# Nanobody variants against a MIP18 family-like protein

The target is a MIP18 family-like domain-containing protein from Alphaproteobacteria.

Target sequence: MSDISGKYHSLDPAILECLSDVMDPELGLSVVDLGLVYQALRTPDAVEVALTLTTRACPLGGMIVEEARERLSHRFQDASRIDVRLVWEPVWKPDFITTGGQDLLGRLRRKTF

Starting nanobody, numbered sequentially rather than by an antibody scheme: QVQLQESGGGLVQAGGSLRLSCAASGYTFNPVGDGWYRQAPGKEREFVAAIAVLGYITYADSVKGRFTISRDNAKNTVYLQMNSLKPEDTAVYYCAAPLLPSDGLNRYWGQGTQVTVSS

The predicted pose of the binder on its target:
Amino acid sequence: MSDISGKYHSLDPAILECLSDVMDPELGLSVVDLGLVYQALRTPDAVEVALTLTTRACPLGGMIVEEARERLSHRFQDASRIDVRLVWEPVWKPDFITTGGQDLLGRLRRKTF
Amino acid sequence: QVQLQESGGGLVQAGGSLRLSCAASGYTFNPVGDGWYRQAPGKEREFVAAIAVLGYITYADSVKGRFTISRDNAKNTVYLQMNSLKPEDTAVYYCAAPLLPSDGLNRYWGQGTQVTVSS
């Protein structure tokens, strides 16, 4: 697995569980399965998330960020600040897809349209 | 080479219906899903609906309950049934297909089909 954590160090499990419901509508995989979550940090008063997208030109970016913000706000009501930002470094690659995401895509690649 | 071709656009009165089609050919990788987007003059392209090969279907809030996306795998065609059309649905509608080569994601777009809804 490519290690993107050299720039980002924290992937809080409760934040990742919440973000597992945030889906890329075209791929049908969560932002977690796609390896799009570069940071998920819980501090005493804030939730801080850095997301990327599969390309910078992705037309779904605003929708994904807003869904993430809404779900995090609902889940972490004791946080005074929910910060979800788009980041573009490192550039996302398919190597960042998690083992779970790759298993789902393996099933897809065996199907023929 | 991947080719996406939309059809089915046109002029329709408010309250009317249209069915858009997007026929796809030339894939060198299996696509992972299909989407419909639209762009009105002077506005950014916006998401309308998507259907993933894994079965996940999503609609923009502005079209939920009025539009239905579907796919005919035998024809390699995705459809957008648009009911209860409103003047604000006026736009060029584009279909798109994401593909995952090993070094990134490529998204292929059709040329677009005009939908005009008169009041």
């Amino acid at each position: 697995m490519s290690d993107i954590s050299g720039k980002y160090h924290s992937l809080d499990p409760a934040i990742l569980e919440c973000l597992s419901d945030v889906m890329d509508p075209e791929l049908g995989l969560s932002v977690v399965d796609l390896g799009l979550v570069y940071q998920a940090l819980r501090t005493p008063d804030a939730v801080e998330v850095a997301l990327t997208l599969t390309t910078r030109a992705c037309p779904l970016g605003g929708m994904i960020v807003e869904e993430a913000r809404e779900r995090l706000s609902h889940r972490f009501q004791d946080a005074s600040r929910i910060d979800v930002r788009l980041v573009w470094e490192p550039v996302w690659k398919p190597d960042f897809i998690t083992t779970g995401g790759q298993d789902l895509l393996g099933r897809l690649r065996r199907k023929t349209f | 080479q991947v080719q996406l071709q939309e059809s089915g656009g046109g002029l329709v009165q408010a309250g009317g219906s249209l069915r858009l089609s997007c026929a796809a050919s030339g894939y060198t990788f299996n696509p992972v899903g299909d989407g419909w987007y639209r762009q009105a003059p002077g506005k950014e392209r916006e998401f309308v609906a998507a259907i993933a090969v894994l079965g996940y279907i999503t609609y923009a809030d502005s079209v939920k309950g009025r539009f239905t996306i579907s796919r005919d795998n035998a024809k390699n065609t995705v459809y957008l049934q648009m009911n209860s059309l409103k003047p604000e649905d006026t736009a060029v509608y584009y279909c798109a297909a994401p593909l995952l080569p090993s070094d990134g994601l490529n998204r292929y777009w059709g040329q677009g089909t005009q939908v005009t809804v008169s009041s």

All structures and binding changes described here are computed predictions, not laboratory observations.

## The CDR loops around target Leu27 and Leu108

What happens to binding if we go with Pro31Phe/Gly35Ser/Ala52Gln in the binder?

Predicted binding gets much weaker, and the starting design remains the current lead. In that design, Ala52 of CDR2 rests against target Leu27, while Pro31 and Gly35 of CDR1 make no lasting contact. Glutamine may be too large or polar for that spot, but the candidate cannot be placed reliably on the target, and any of its mutations could be responsible.

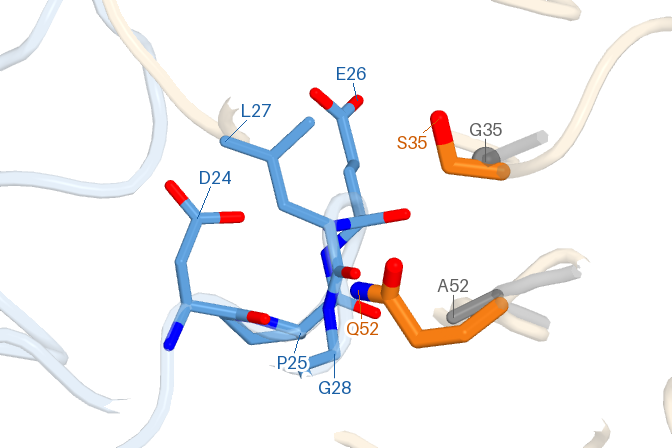
Ala52Gln and Gly35Ser are overlaid on the earlier pose near target Pro25, Glu26 and Leu27, with old side chains gray, new ones orange and target residues blue. Throughout, dashed lines are the polar contacts of just the one model drawn; the text counts only contacts that most of the models share.

What consequence does Val32Leu/Leu54Ile have for binding?

Binding is predicted to weaken, so neither mutation is kept. Binder Val32 normally sits against target Leu27, and binder Leu54 against target Leu29 and Leu108. Both replacements remain hydrophobic, which suggests that length or branching matters, though there is no dependable model of the complex to confirm it.

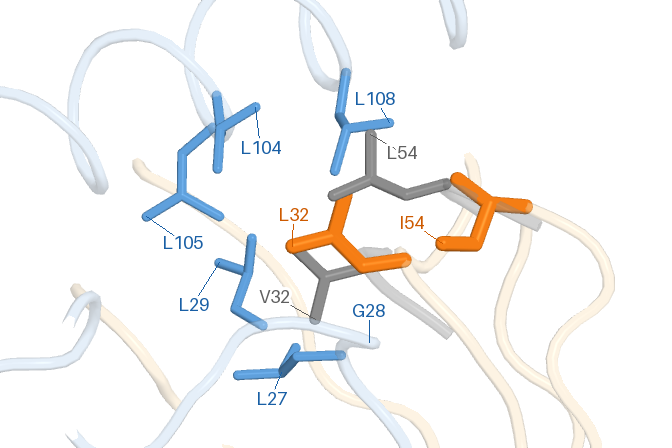
Val32Leu and Leu54Ile are shown with target Leu27, Leu29 and Leu108.

What does Ser102Met/Asp103Thr/Leu105Ile do to binding?

It severely impairs predicted binding and is set aside. In the current lead, Ser102 and Asp103 of CDR3 only graze target Pro94, whereas binder Leu105 nestles against target Leu27 and Thr54. Isoleucine branches closer to the backbone and might disturb that fit, but the candidate's position is too uncertain to single out a cause.

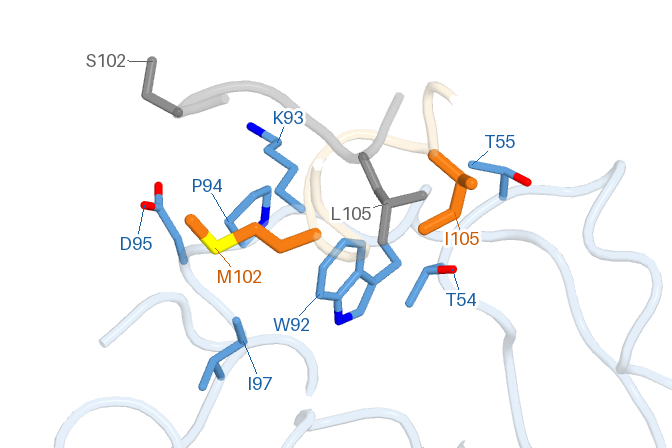
Ser102Met and Leu105Ile are overlaid on the earlier pose beside target Thr54, Trp92 and Pro94.

What happens if we go with Phe29Asn/Asn30Gln?

Predicted binding improves, and this candidate becomes the current lead. Binder position 29 in CDR1 has no steady partner before or after. Asn30 brushes target Leu108, and the longer Gln30 also reaches lightly to target Arg109 and Thr112. Elsewhere, binder Tyr56 loses its packing against target Pro25. The extra reach may help, as may a polar residue at 29, but such faint contacts do not clearly explain the gain.

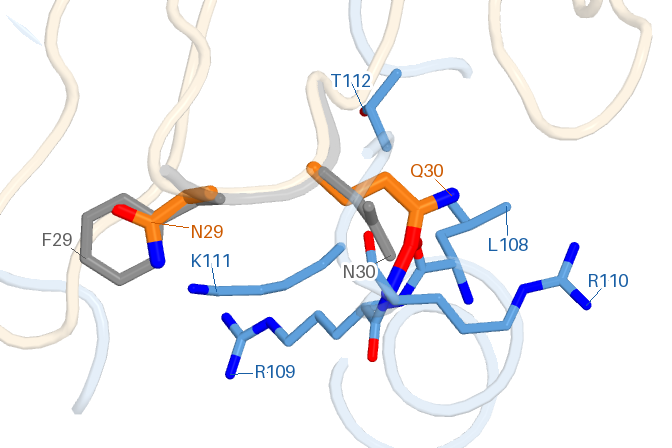
Phe29Asn and Asn30Gln are shown with target Leu108, Arg109 and Thr112.

What consequence does Leu54Ser/Leu105Met have?

Computed binding is roughly unchanged, and the current lead stays. The small, polar Ser54 keeps the binder's contact with target Leu108 but gives up target Leu29. In CDR3, Met105 lies against target Leu27, Thr54 and Thr55 just as leucine does, as is plausible for a flexible hydrophobic side chain of similar size.

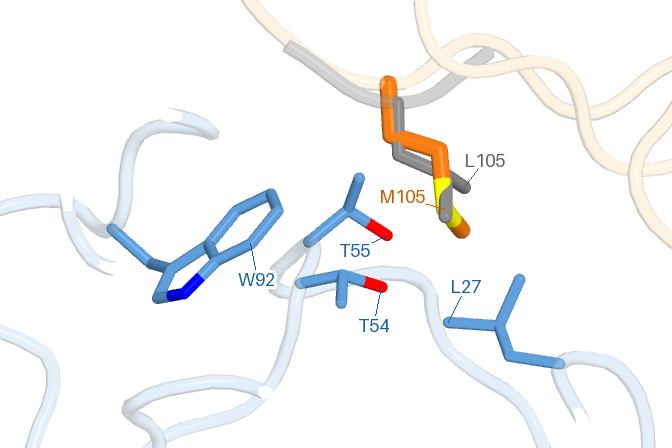
Leu105Met is shown among target Leu27, Thr54, Thr55 and Trp92.

What does Leu54Ser do to binding on its own?

It greatly impairs modelled binding, so the current lead is retained. The mutation removes the leucine that meets target Leu29 and Leu108, and no trustworthy bound arrangement emerges. Lost hydrophobic packing cannot be the whole explanation, because the same serine is tolerated alongside Leu105Met. Its effect appears to depend on the rest of the binder.

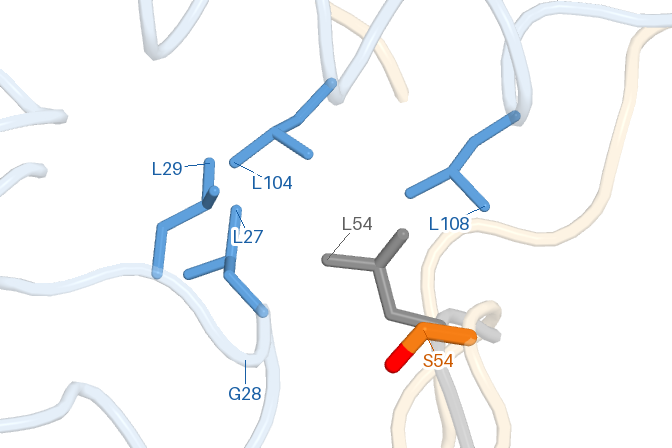
Leu54Ser is overlaid on the earlier pose near target Leu29, Leu104 and Leu108.

## The target's Met23 to Gly28 loop and its surroundings

What happens to binding with Val53Thr/Asp103Pro/Arg107Met?

It is expected to get far weaker, and the candidate is dropped. In the current lead, Arg107 forms a salt bridge with target Glu26 and leans on target Pro59, Val53 meets target Leu108, and Asp103 skims target Pro94. Methionine cannot supply the charge, threonine adds polarity beside a leucine, and proline restricts the CDR3 backbone. Each could hurt, and without a reliable structure these remain possibilities.

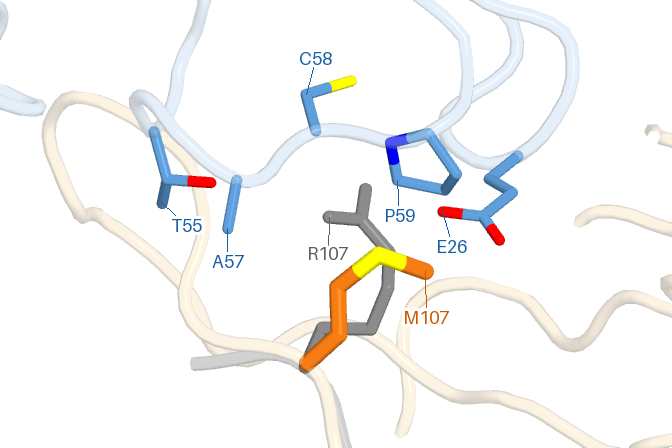
Arg107Met is overlaid on the earlier pose beside target Glu26 and Pro59.

What consequence does Gly26Arg/Pro31Ser/Tyr56Leu have for binding?

Predicted binding becomes weaker, and none of these mutations goes forward. Binder position 26 still has no stable contact, and Ser31 only just reaches target Leu108. Leu56 keeps the tyrosine's contact with target Gly28 and adds target Met23. Elsewhere, however, binder Ala50, Leu105 and Arg107 lose their packing against target Glu26, Leu27 and Pro59, respectively. A looser center may outweigh the local gain.

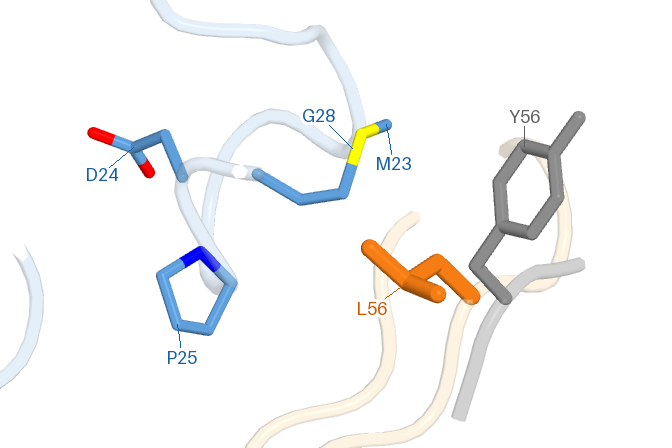
Tyr56Leu is shown with target Met23, Pro25 and Gly28.

What does Asp34Val/Leu54Ser/Pro101Gly do to binding?

It enhances predicted binding, and all three mutations enter the current lead. The contacts do not account for this: Ser54 lets go of target Leu29 and Leu108, binder Leu100 leaves target Trp92, and Gly101 grazes target Pro94 as proline does. One possibility is that binder Asp34, which lightly touches target Glu26, places like charges too close together. Neutral Val34 makes no steady contact here and would remove that repulsion, but this mutation is not tested alone.

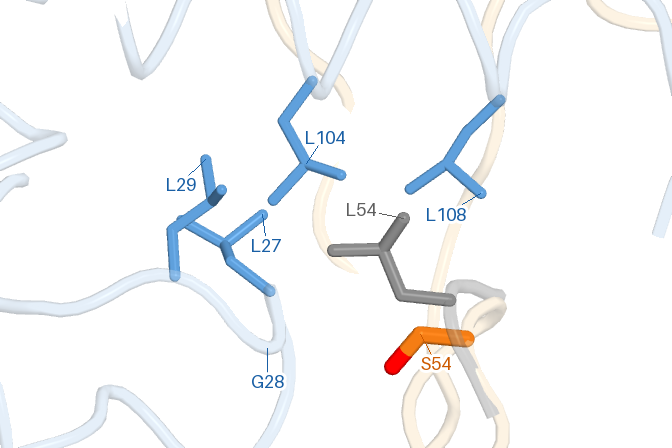
Leu54Ser is shown with target Leu27, Leu29 and Leu108.

## CDR3 and the target's Glu26 and Leu27

What happens if we go with Arg107His?

Modelled binding gets weaker, so arginine stays. His107 makes a hydrogen bond to target Glu26 in place of the salt bridge and no longer rests on target Pro59. Binder Tyr37 also loses target Leu60. Histidine is shorter and mostly uncharged at neutral pH, which probably makes it a poorer partner for glutamate.

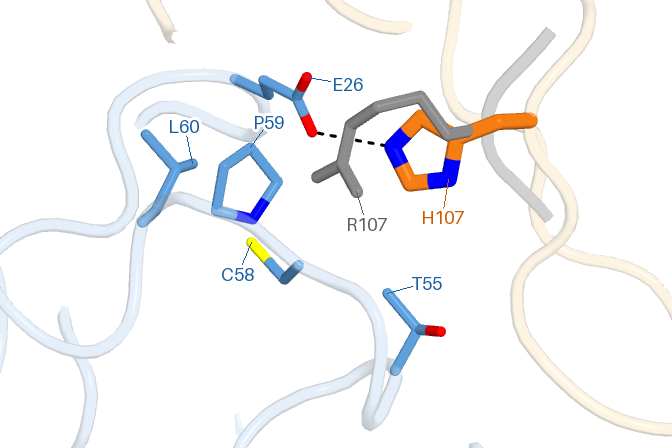
Arg107His is shown with target Glu26, Pro59 and Leu60.

What consequence does Asn29Leu/Val34Ala/Arg107Tyr have?

Predicted binding becomes much weaker, leaving the current lead in place. Binder positions 29 and 34 lack steady contacts in both versions. Tyr107 hydrogen-bonds to target Glu26 and presses against it and target Thr55 and Cys58, but the salt bridge and the contact with target Pro59 disappear. Binder Pro98 also loses target Leu27. The missing charge is a likely contributor, though this candidate cannot separate it from the CDR1 mutations.

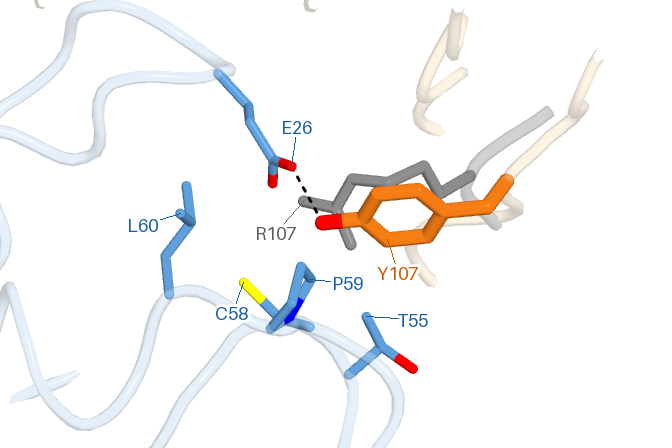
Arg107Tyr is shown with target Glu26, Thr55 and Cys58.

What does Thr58Asn/Gly104Arg/Leu105Trp do to binding?

It sharply impairs computed binding and is not adopted. Like the residues they replace, binder Asn58 meets target Pro25 and Arg104 brushes target Pro94. Trp105 retains target Leu27 and Thr54 and adds Trp92, while binder Ala52 regains target Leu27. These contacts offer no clear reason for the decline. Tryptophan's bulk or the loss of a flexible glycine could strain CDR3.

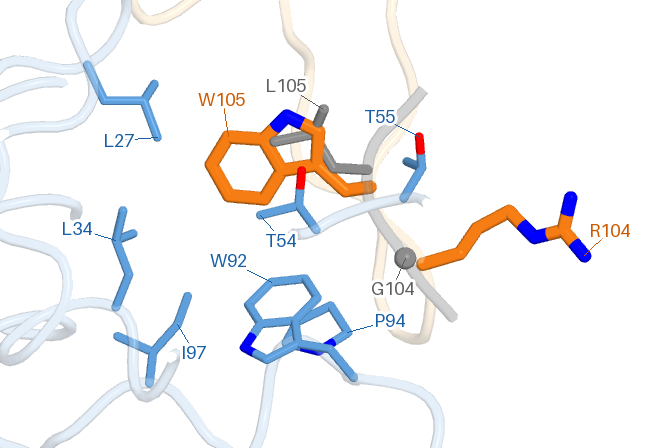
Leu105Trp and Gly104Arg are shown with target Leu27, Thr54, Trp92 and Pro94.

What happens to binding with Arg107Tyr alone?

It is predicted to get far weaker, so the current lead keeps Arg107. The tyrosine lies against target Glu26, Thr55, Cys58 and Pro59, yet offers Glu26 a neutral hydrogen bond instead of a salt bridge. Together with the histidine result, this suggests that positive charge matters more here than broader packing.

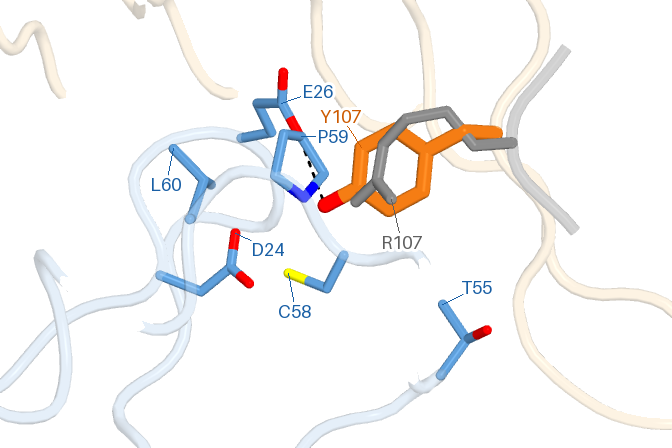
Arg107Tyr is shown beside target Glu26, Thr55, Cys58 and Pro59.

## Where CDR1 and CDR3 meet the target

What consequence does Val32Asp/Asp103Leu have for binding?

Predicted binding becomes much weaker, and both mutations are discarded. Binder Val32 has no steady contact in the current lead, whereas Asp32 meets target Leu27 and forms a salt bridge with target Arg109. Leu103 turns a glancing touch on target Pro94 into packing. The added contacts leave the loss unexplained, although stripping water from a carboxylate beside a leucine may cost more than the salt bridge returns.

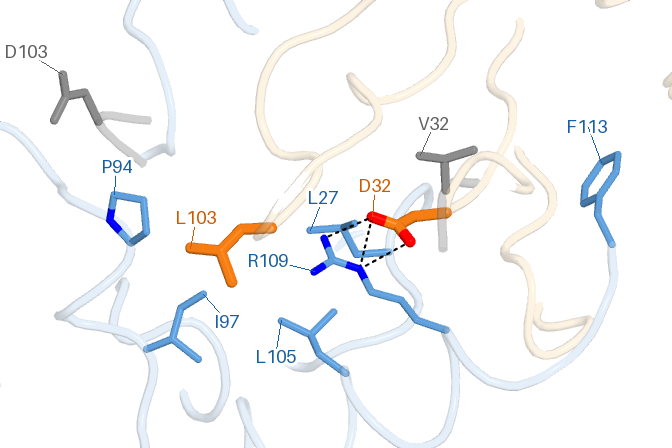
Val32Asp and Asp103Leu are shown with target Leu27, Pro94 and Arg109.

What does Pro98Ala do to binding?

It leaves modelled binding about the same, and proline is retained. Binder Pro98 sits against target Glu26 and Leu27, which the smaller alanine scarcely reaches. Meanwhile, binder Ala52 picks up target Leu27, Leu100 picks up target Trp92, and Ala50 loses target Pro25. These gains and losses may roughly cancel.

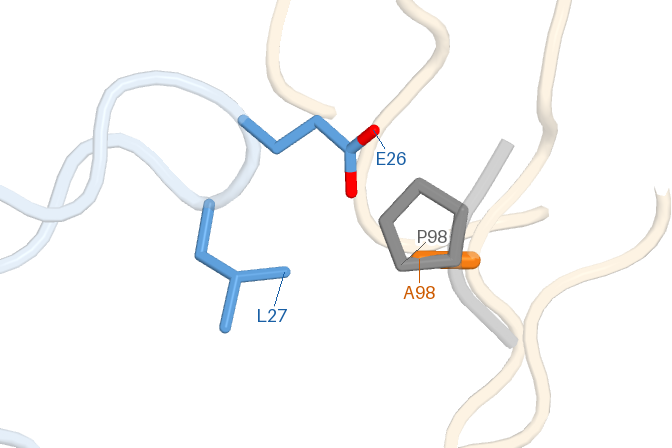
Pro98Ala is shown with target Glu26 and Leu27.

What happens if we go with Pro31Ile?

Predicted binding improves, and this candidate takes over as the current lead. Binder Pro31 rests against target Arg109, whereas Ile31 meets Phe113, the target's last residue. Binder Ala52 also regains target Leu27. A branched hydrophobic side chain suits an aromatic ring, which may explain the benefit, and removing proline's backbone constraint could also help CDR1 settle.

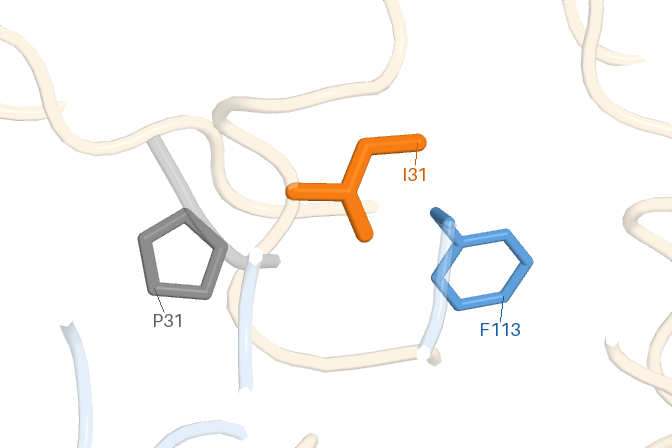
Pro31Ile is shown beside target Phe113, with the old binder overlaid on the new pose.

What consequence does Leu105Tyr have for binding?

Binding is expected to weaken, so the binder keeps Leu105. Tyrosine preserves the contacts with target Leu27, Thr54 and Thr55 and adds Trp92, while binder Ser54 gains target Leu108. No lost contact explains the result. As with tryptophan, an aromatic ring may simply be too bulky for a comfortable fit.

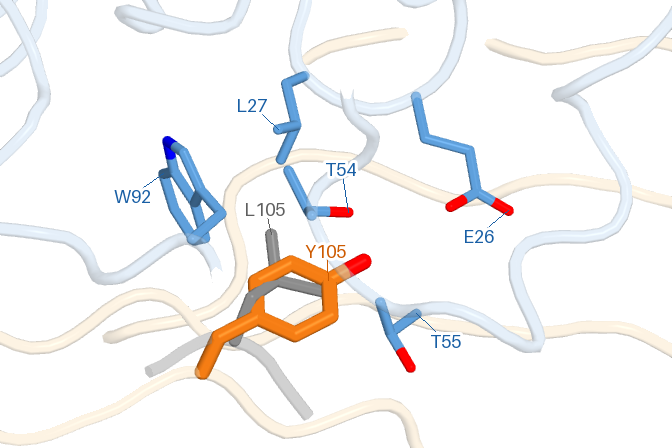
Leu105Tyr is shown among target Leu27, Thr54, Thr55 and Trp92.

## The interface as a whole

The best design of the series carries Phe29Asn/Asn30Gln/Pro31Ile/Asp34Val/Leu54Ser/Pro101Gly. It is predicted to bind far better than the start, and its interface is modelled with confidence.

Its sequence is: QVQLQESGGGLVQAGGSLRLSCAASGYTNQIVGVGWYRQAPGKEREFVAAIAVSGYITYADSVKGRFTISRDNAKNTVYLQMNSLKPEDTAVYYCAAPLLGSDGLNRYWGQGTQVTVSS

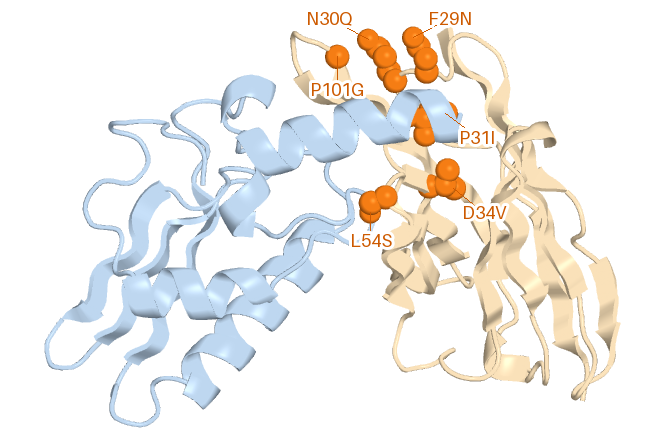
The whole final complex is shown with the target pale blue, the binder pale orange and the side chains that differ from the start as orange spheres.

What does this target want from a binder?

The predictions favor a binder that surrounds the target's Pro25, Glu26 and Leu27 loop. Target Glu26 takes a hydrogen bond from binder Tyr37 and a salt bridge from Arg107, the best residue tried at that position. Binder Val32, Ala50, Ala52, Thr58, Pro98 and Leu105 fit around this loop, with Tyr56 against target Met23 and Gly28. Framework aromatics Tyr37, Phe47 and Trp109 cover target Pro59, Leu60 and Met63, although no candidate tests them.

At the target's C-terminal end, the predictions favor hydrophobic isoleucine at binder position 31. It joins binder Val34, Arg71, Asn76 and Val78 around target Phe113, while Val53 meets target Leu108 and Thr112. Binder Leu100 rests on target Trp92 and Pro94 and makes a backbone hydrogen bond to target Arg109.

Binder position 105 appears to suit leucine, and perhaps methionine, better than an aromatic ring, while serine at 54 depends on the accompanying mutations. The predictions argue against removing the charge at 107 and, more tentatively, against acidic residues at 32 or 34. They also discourage adding bulk merely to gain contacts, since several candidates touch more of the target yet are predicted to bind less well.